# A nanobody against a MerR family transcriptional regulator from Frankiaceae

Target, a MerR family transcriptional regulator from Frankiaceae: MSTIRRDESHPGLIRRNALQIGEVAERVGLSLRTVRYYEEAGLLVPTGRTPGGFRLYDDDAVDRLLLIKKMKPLGFTLEEMRSLLTVRDELADPGLTAQRRVELRERLRTWAVLAEQKLAALREQAGVAEDFVVGLHGDVERSRAGSDDPHGQPGQSAQQGRPSQVDDQQAQ

Starting nanobody: EVQLVESGGGLVQAGESLRLSCAASGSTSSIVIMGWYRQPPGKQREGVAAILSNGNTEYAESVKGRFAISKANAKNTVYLQMNSLRPEDTAVYYCKVRTVFGDYWGQGTQVTVSS

Predicted starting complex, target first:
């Protein structure tokens, strides 16, 4: 079992270096269309090709897509995502000079500040949504105490069976 | 990707005030720090004031108590209120922003304080 803080290797999965894009999509739980979108945007780096010309990816591509999935709820653009991925790629280069490493660490600190801002905004939105839900529960309680409409008003809430649900299956 | 437009410079007498503005456009959601630098005649460019995204401000010692930096988030605009101006405040003032893509500079605006 890895003791790495982030589990980058799943104990039940074999590390692979010859995945086609369909296999990558399956592993990260994204549609093939979404993965192609990120590939066309240059966020995935192939490691080779099959004899038939299909691009191949490794488990680093899977890890990369999982990172992108974390960034989407925070509202980062493709260009912002590319910027962060580029910094991380350069930091992984064993030939990195000490001076360049200092520069890239400063870029990461700037990124951390922006990410904190995005997180704070998301928490504020969650608070507003929570207040709305609390209010609805209060409305429900008041409607029970009032025994619906005491003036015989038609039950206009009868057809409100359409849940206004938030569908987190966003790929685009 | 970020464009900066500065305004508000000019010629004033010692003791007077000016307010500089810098409006940012483009990829402004990536801005983390906004600030002002200045280059006095014949000297190196120096930092004047900065405002971080959390609202914290920093000032050069020479301007503390006289200058105030602020921003209007809805307009992506940073301001520098310069009070009690002195002849040594004469410089070209530059707006600077730091983003996750790098740093961007304005073209500069001249401030001249006559005695």

The structures and binding effects described here are all computed, read from interfaces that a model built, and none has been measured.

## CDR2 and the far end of CDR3

Round 1. How would you characterise the binding outcome of Ser53→Ile? Binder residues are numbered straight along the chain shown. Ser53 sits in CDR2, where it hydrogen-bonds to the target's Gln117 and rests against it.

Prediction: improved binding. Ile53 gives up the hydrogen bond but still packs against Gln117. A likely reason is that the larger, greasier side chain gains more from being buried here than the small polar one did. Ile53 joins the running best.

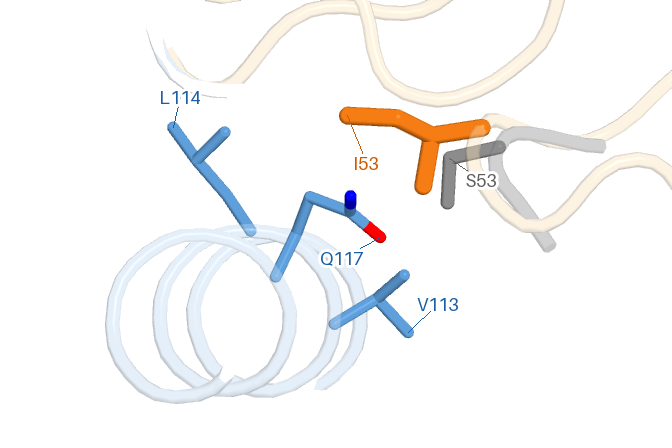
Close-up of Ser53→Ile, with the old side chain in gray, the new one in orange and the target's Val113, Leu114 and Gln117 in blue. Throughout, dashed lines are the polar contacts of just the one model drawn; a bond that most other predictions lack is treated as absent in the text.

Round 2. What's the verdict on Asp103→Gly? Asp103 lies late in CDR3 and has no steady contact with the target.

Prediction: favourable, with better binding. Gly103 touches nothing either, so the differences appear elsewhere. The binder's Ile33 and Leu52 now pack on the target's Val113, and its Lys96 forms a salt bridge with Glu106. Perhaps losing a charged side chain lets the neighbouring loops settle more closely, though the contacts cannot prove it. Gly103 is carried forward with Ile53.

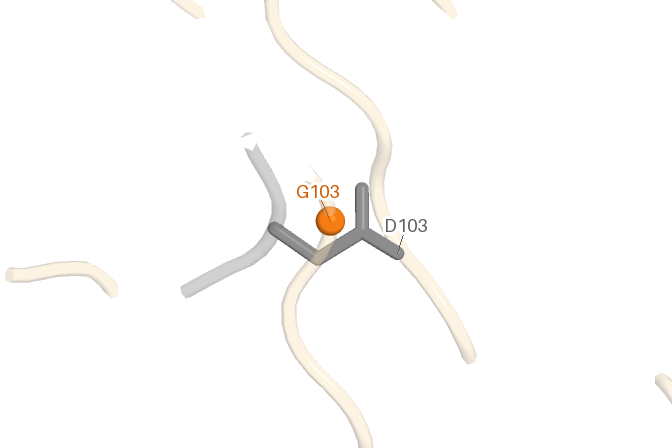
Close-up of Asp103→Gly, where no target residue is close enough to be drawn.

## CDR1 and the middle of CDR3

Round 3. Is the Val32→Leu/Lys96→His/Gly102→Ser variant a stronger or weaker binder than the running best? In CDR1, Val32 packs on the target's Thr110, Val113 and Leu114. In CDR3, Lys96 holds its salt bridge with Glu106, and Gly102 only grazes Arg107.

Prediction: weaker. Leu32 keeps all three of Val32's contacts, while His96 and Ser102 have no steady contact, and Ile33 picks up Thr110. The lost salt bridge is a plausible cause, since histidine carries a positive charge less reliably than lysine. Still, three replacements came together, so the blame can't be assigned. The running best keeps Val32, Lys96 and Gly102.

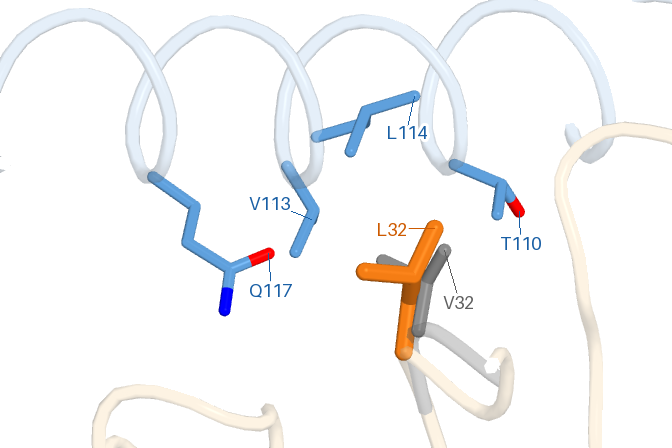
Close-up of Val32→Leu, with the target's Thr110, Val113, Leu114 and Gln117.

Round 4. If Val100→Tyr were adopted, would it be worth keeping for binding purposes? Val100 is in the middle of CDR3. Its backbone hydrogen-bonds to the target's Ser83 and Arg107, and its side chain packs on Thr110, Trp111 and Leu114.

Prediction: no, binding declines sharply with it. The model reaches no trustworthy placement for this variant, so its new contacts can't be read. Size is the likely problem: tyrosine is much bulkier than valine, and the space among those three residues may not admit it. Val100 stays.

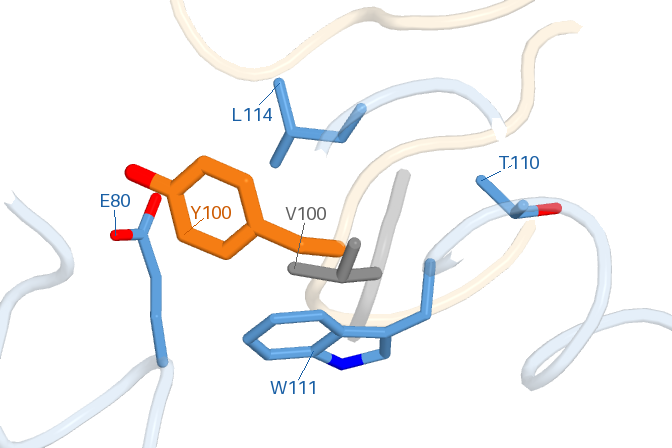
Close-up of Val100→Tyr, the variant laid onto the earlier design's pose, with the target's Glu80, Thr110, Trp111 and Leu114.

Round 5. Does Ile33→Phe give this binder better affinity for the target than the running best has? Ile33, in CDR1, packs on the target's Val113.

Prediction: no, much poorer affinity. Phe33 has no steady contact with the target, and the disturbance spreads. Leu52 leaves Val113, Lys96 loses its salt bridge with Glu106, and Arg98 no longer packs on Glu106. In exchange, Ser29 hydrogen-bonds to Glu80, while the binder's Glu1 comes near Glu79, a pairing of like charges. The larger aromatic ring probably doesn't fit where isoleucine did. Ile33 stays.

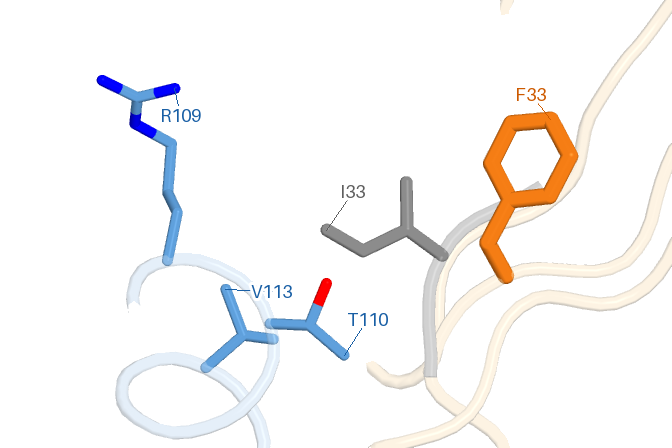
Close-up of Ile33→Phe, with the target's Arg109, Thr110 and Val113.

## CDR2 beside Gln117

Round 6. How would you characterise the binding outcome of Ile53→Gln? Ile53 is the CDR2 residue brought in by the first round, and it packs on the target's Gln117.

Prediction: impaired binding. Gln53 packs on the same Gln117, so the contact list alone doesn't separate the two. Polarity may: glutamine offers a less greasy surface than isoleucine, which agrees with isoleucine's predicted advantage over serine here. Ile53 stays in the running best.

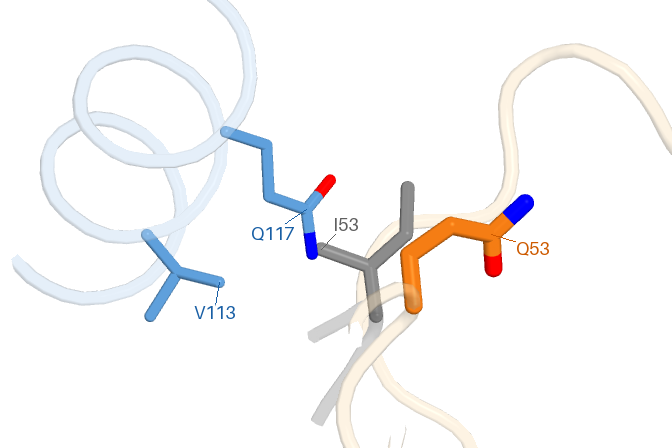
Close-up of Ile53→Gln, with the target's Val113 and Gln117.

Round 7. What's the verdict on Asn54→Ser? Asn54 is the next residue along CDR2, and it makes only a slight contact with Gln117.

Prediction: neutral, with binding about the same. Ser54 touches Gln117 just as lightly. Elsewhere, the side chain of Arg98 gains a hydrogen bond to the backbone of Glu106, with no clear benefit overall. One small polar residue has replaced another at the margin of the interface, so little change is unsurprising. The running best keeps Asn54.

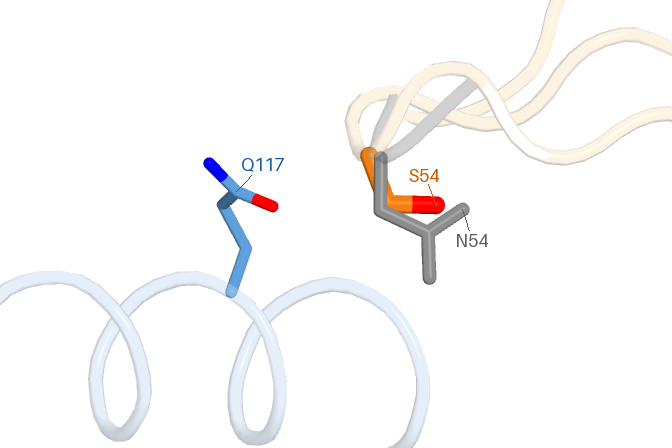
Close-up of Asn54→Ser, with the target's Gln117.

Round 8. Is the Ile33→Gln/Glu58→Asp/Phe101→Ser variant a stronger or weaker binder than the running best? Ile33 packs on Val113 from CDR1. Glu58, in CDR2, has no steady contact with the target. Phe101, in CDR3, packs on Glu79, Glu80 and Ser83.

Prediction: far weaker. The modelled placement is too uncertain for any new contacts to be trusted. Two hydrophobic side chains have become polar, and the large aromatic surface of Phe101 has shrunk to a serine, which may explain the loss. Nothing here shows which of the three replacements matters most. None is kept.

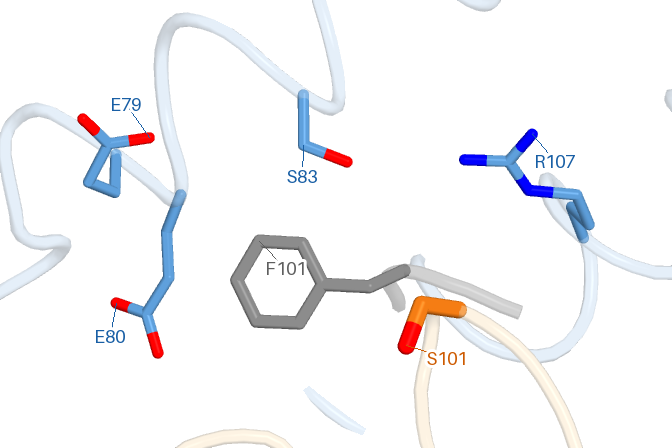
Close-up of Phe101→Ser, with the target's Glu79, Glu80, Ser83 and Arg107.

Round 9. If Asn54→Phe were adopted, would it be worth keeping for binding purposes? Asn54 still does no more than brush Gln117.

Prediction: no, binding declines with it. Yet Phe54 packs on Glu116, Gln117 and Ala120, more of the target than asparagine reaches. The contacts therefore don't explain the result. One possibility is that a large aromatic ring, set partly against polar and charged neighbours, costs more than it returns. Asn54 remains.

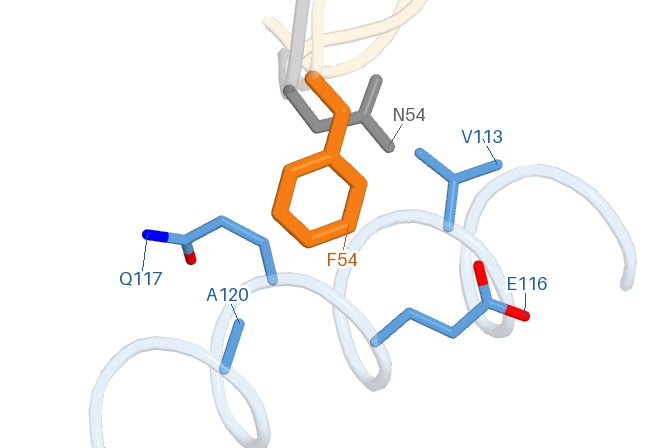
Close-up of Asn54→Phe, with the target's Val113, Glu116, Gln117 and Ala120.

## CDR3 beside Glu106, and the edge of CDR1

Round 10. Does Lys96→Arg give this binder better affinity for the target than the running best has? Lys96, early in CDR3, forms a salt bridge with the target's Glu106.

Prediction: no, about equal affinity. Arg96 forms the same salt bridge. Both side chains are long and positively charged, so either probably answers the negative charge of Glu106 equally well. The running best keeps Lys96.

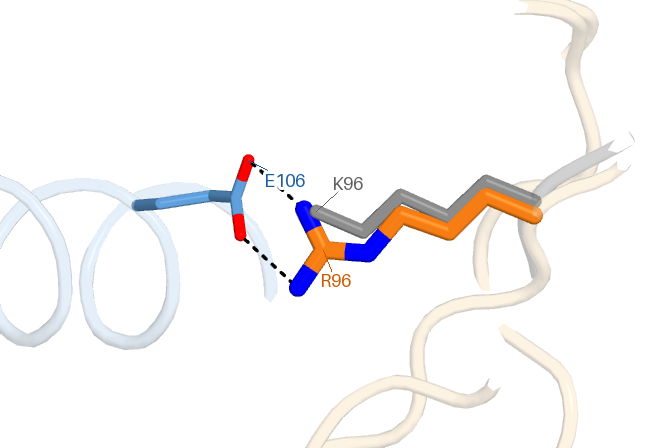
Close-up of Lys96→Arg, with the target's Glu106.

Round 11. How would you characterise the binding outcome of Ser29→Phe/Ser30→Asp/Arg98→Leu? Ser29 and Ser30, in CDR1, have no steady contact with the target. Arg98, in CDR3, packs on Glu106 and hydrogen-bonds to Thr110.

Prediction: improved binding. Phe29 still touches nothing. Asp30 forms a salt bridge with Lys118 and packs on Leu114, although it also sits near Glu80, which is negative like itself. Leu98 keeps the packing on Glu106 without the hydrogen bond. The new salt bridge is the most visible gain and a reasonable explanation, but the three replacements aren't tested apart. All three join Ile53 and Gly103 in the running best.

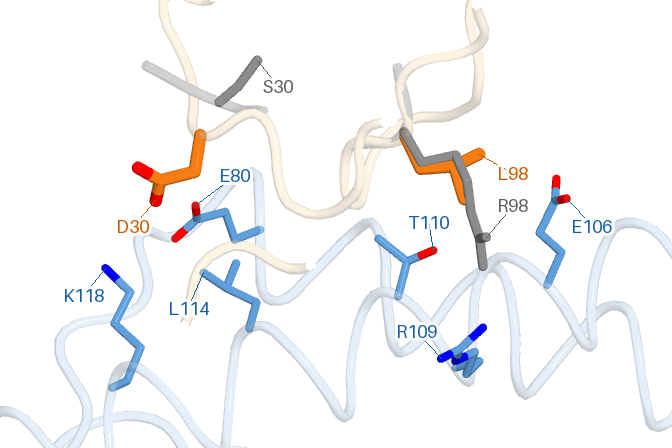
Close-up of Arg98→Leu and Ser30→Asp, with the target's Glu80, Glu106, Arg109, Thr110, Leu114 and Lys118.

Round 12. What's the verdict on Leu98→Pro? Leu98 now packs on Glu106.

Prediction: unfavourable, with much weaker binding. Pro98 still packs on Glu106, and the binder's Tyr37 gains a hydrogen bond to that same residue. The losses lie further off: Val32 leaves Thr110, Val100 leaves Leu114, and Asp30 is no longer close to Glu80. Proline's ring stiffens the backbone, which may well disturb the way the loop presents its neighbours. Leu98 stays.

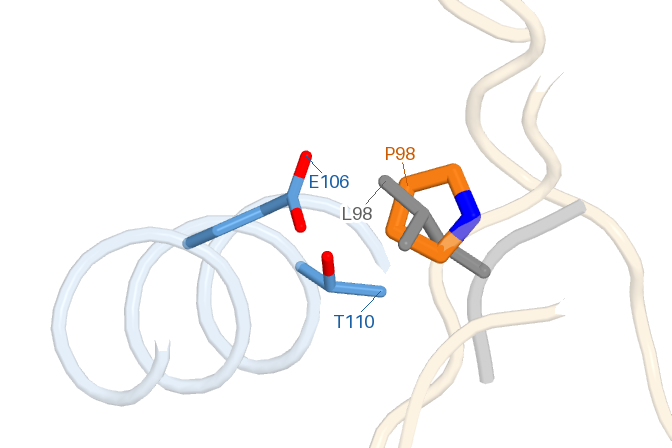
Close-up of Leu98→Pro, with the target's Glu106 and Thr110.

Round 13. Is the Ile33→Tyr/Ile53→Val/Phe101→Arg variant a stronger or weaker binder than the running best? Ile33 packs on Val113, Ile53 on Gln117, and Phe101 on Glu79, Glu80 and Ser83.

Prediction: far weaker. No dependable placement emerges, so the new contacts are unknown. An arginine near Glu79 and Glu80 might sound attractive on charge alone, but any such gain doesn't rescue the combination. A bulky, partly polar tyrosine in place of Ile33 may contribute to the loss, though the replacements can't be separated. None is carried forward.

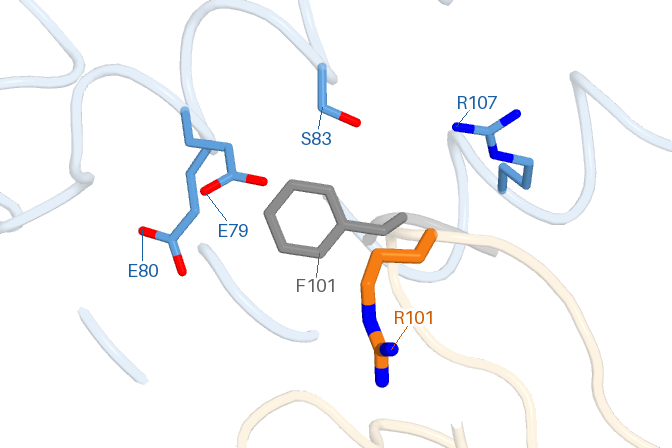
Close-up of Phe101→Arg, with the target's Glu79, Glu80, Ser83 and Arg107.

Round 14. If Leu98→Tyr/Thr99→Val/Gly102→Leu were adopted, would it be worth keeping for binding purposes? All three residues are in CDR3. Leu98 packs on Glu106, while Thr99 and Gly102 make only marginal contact with Thr110 and Arg107 respectively.

Prediction: no, binding declines severely with it. Again the model gives no reliable placement to read. Tyrosine and leucine are both larger than the residues they replace, so crowding in the loop is a fair guess, but no single replacement can be singled out. The running best is unchanged.

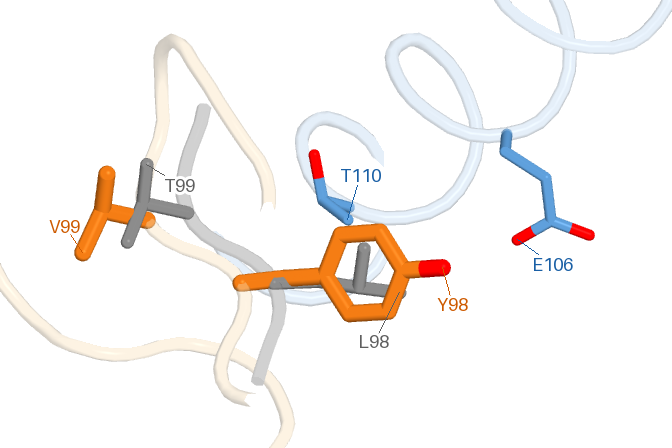
Close-up of Leu98→Tyr and Thr99→Val, with the target's Glu106 and Thr110.

Round 15. Does Leu98→Asp give this binder better affinity for the target than the running best has? Leu98 packs on Glu106, a negatively charged residue.

Prediction: no, about equal affinity. Asp98 packs on Thr110 instead, and the backbone of Val100 loses its hydrogen bond to Arg107. One might expect a penalty from that loss and from placing another negative charge in this area, but none is predicted, and the contacts don't say why. Leu98 stays.

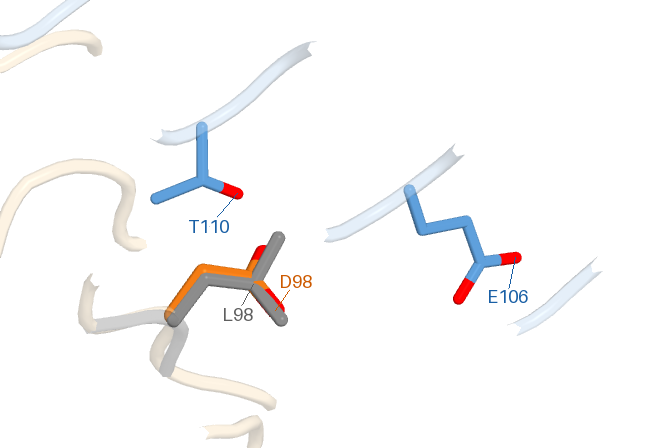
Close-up of Leu98→Asp, with the target's Glu106 and Thr110.

The overall best is therefore the design from round 11, which carries Ser29→Phe, Ser30→Asp, Ser53→Ile, Arg98→Leu and Asp103→Gly. It is predicted to bind far better than the starting nanobody.

Final design: EVQLVESGGGLVQAGESLRLSCAASGSTFDIVIMGWYRQPPGKQREGVAAILINGNTEYAESVKGRFAISKANAKNTVYLQMNSLRPEDTAVYYCKVLTVFGGYWGQGTQVTVSS

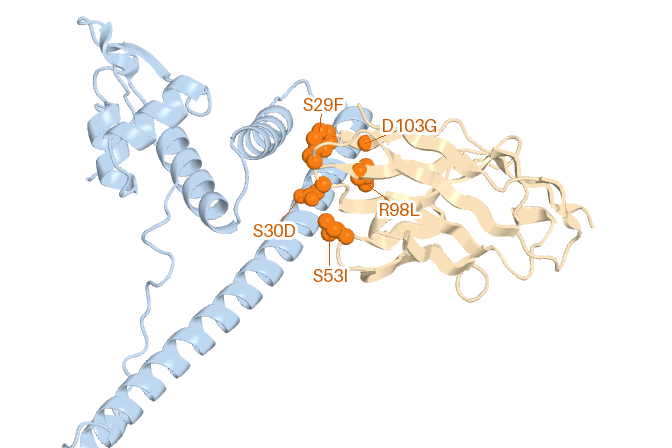
The whole final complex, with the target in pale blue, the binder in pale orange and the side chains that differ from the start shown as orange spheres.

## What this target wants from a binder

The predictions favor a compact hydrophobic centre. Val32, Ile33, Leu52 and Val100 of the binder gather around the target's Thr110, Trp111, Val113 and Leu114. At 33, phenylalanine alone is predicted to be very costly, and glutamine and tyrosine appear only in combinations that fail badly. At 100, keep valine and avoid tyrosine. Leucine at 32 preserves the contacts, but was tried only within a weaker combination.

Beside Gln117, position 53 favors isoleucine over serine or glutamine. Position 54 accepts a small polar residue and does worse with phenylalanine, even though that ring touches more of the target.

Around this centre, charge matters. Position 96 suits lysine or arginine opposite Glu106. Aspartate at 30 can pair with Lys118, though its benefit was seen only alongside other replacements. In the final model, Glu58 also forms a salt bridge with Arg109.

Phe101 covers Glu79, Glu80 and Ser83. Keeping it is the cautious choice, since serine and arginine were tried there only in combinations that fared far worse. Position 98 is more forgiving, accepting leucine or aspartate, but proline should be avoided. Glycine at 103 is favored over aspartate without touching the target, a reminder that a replacement can matter through its neighbours.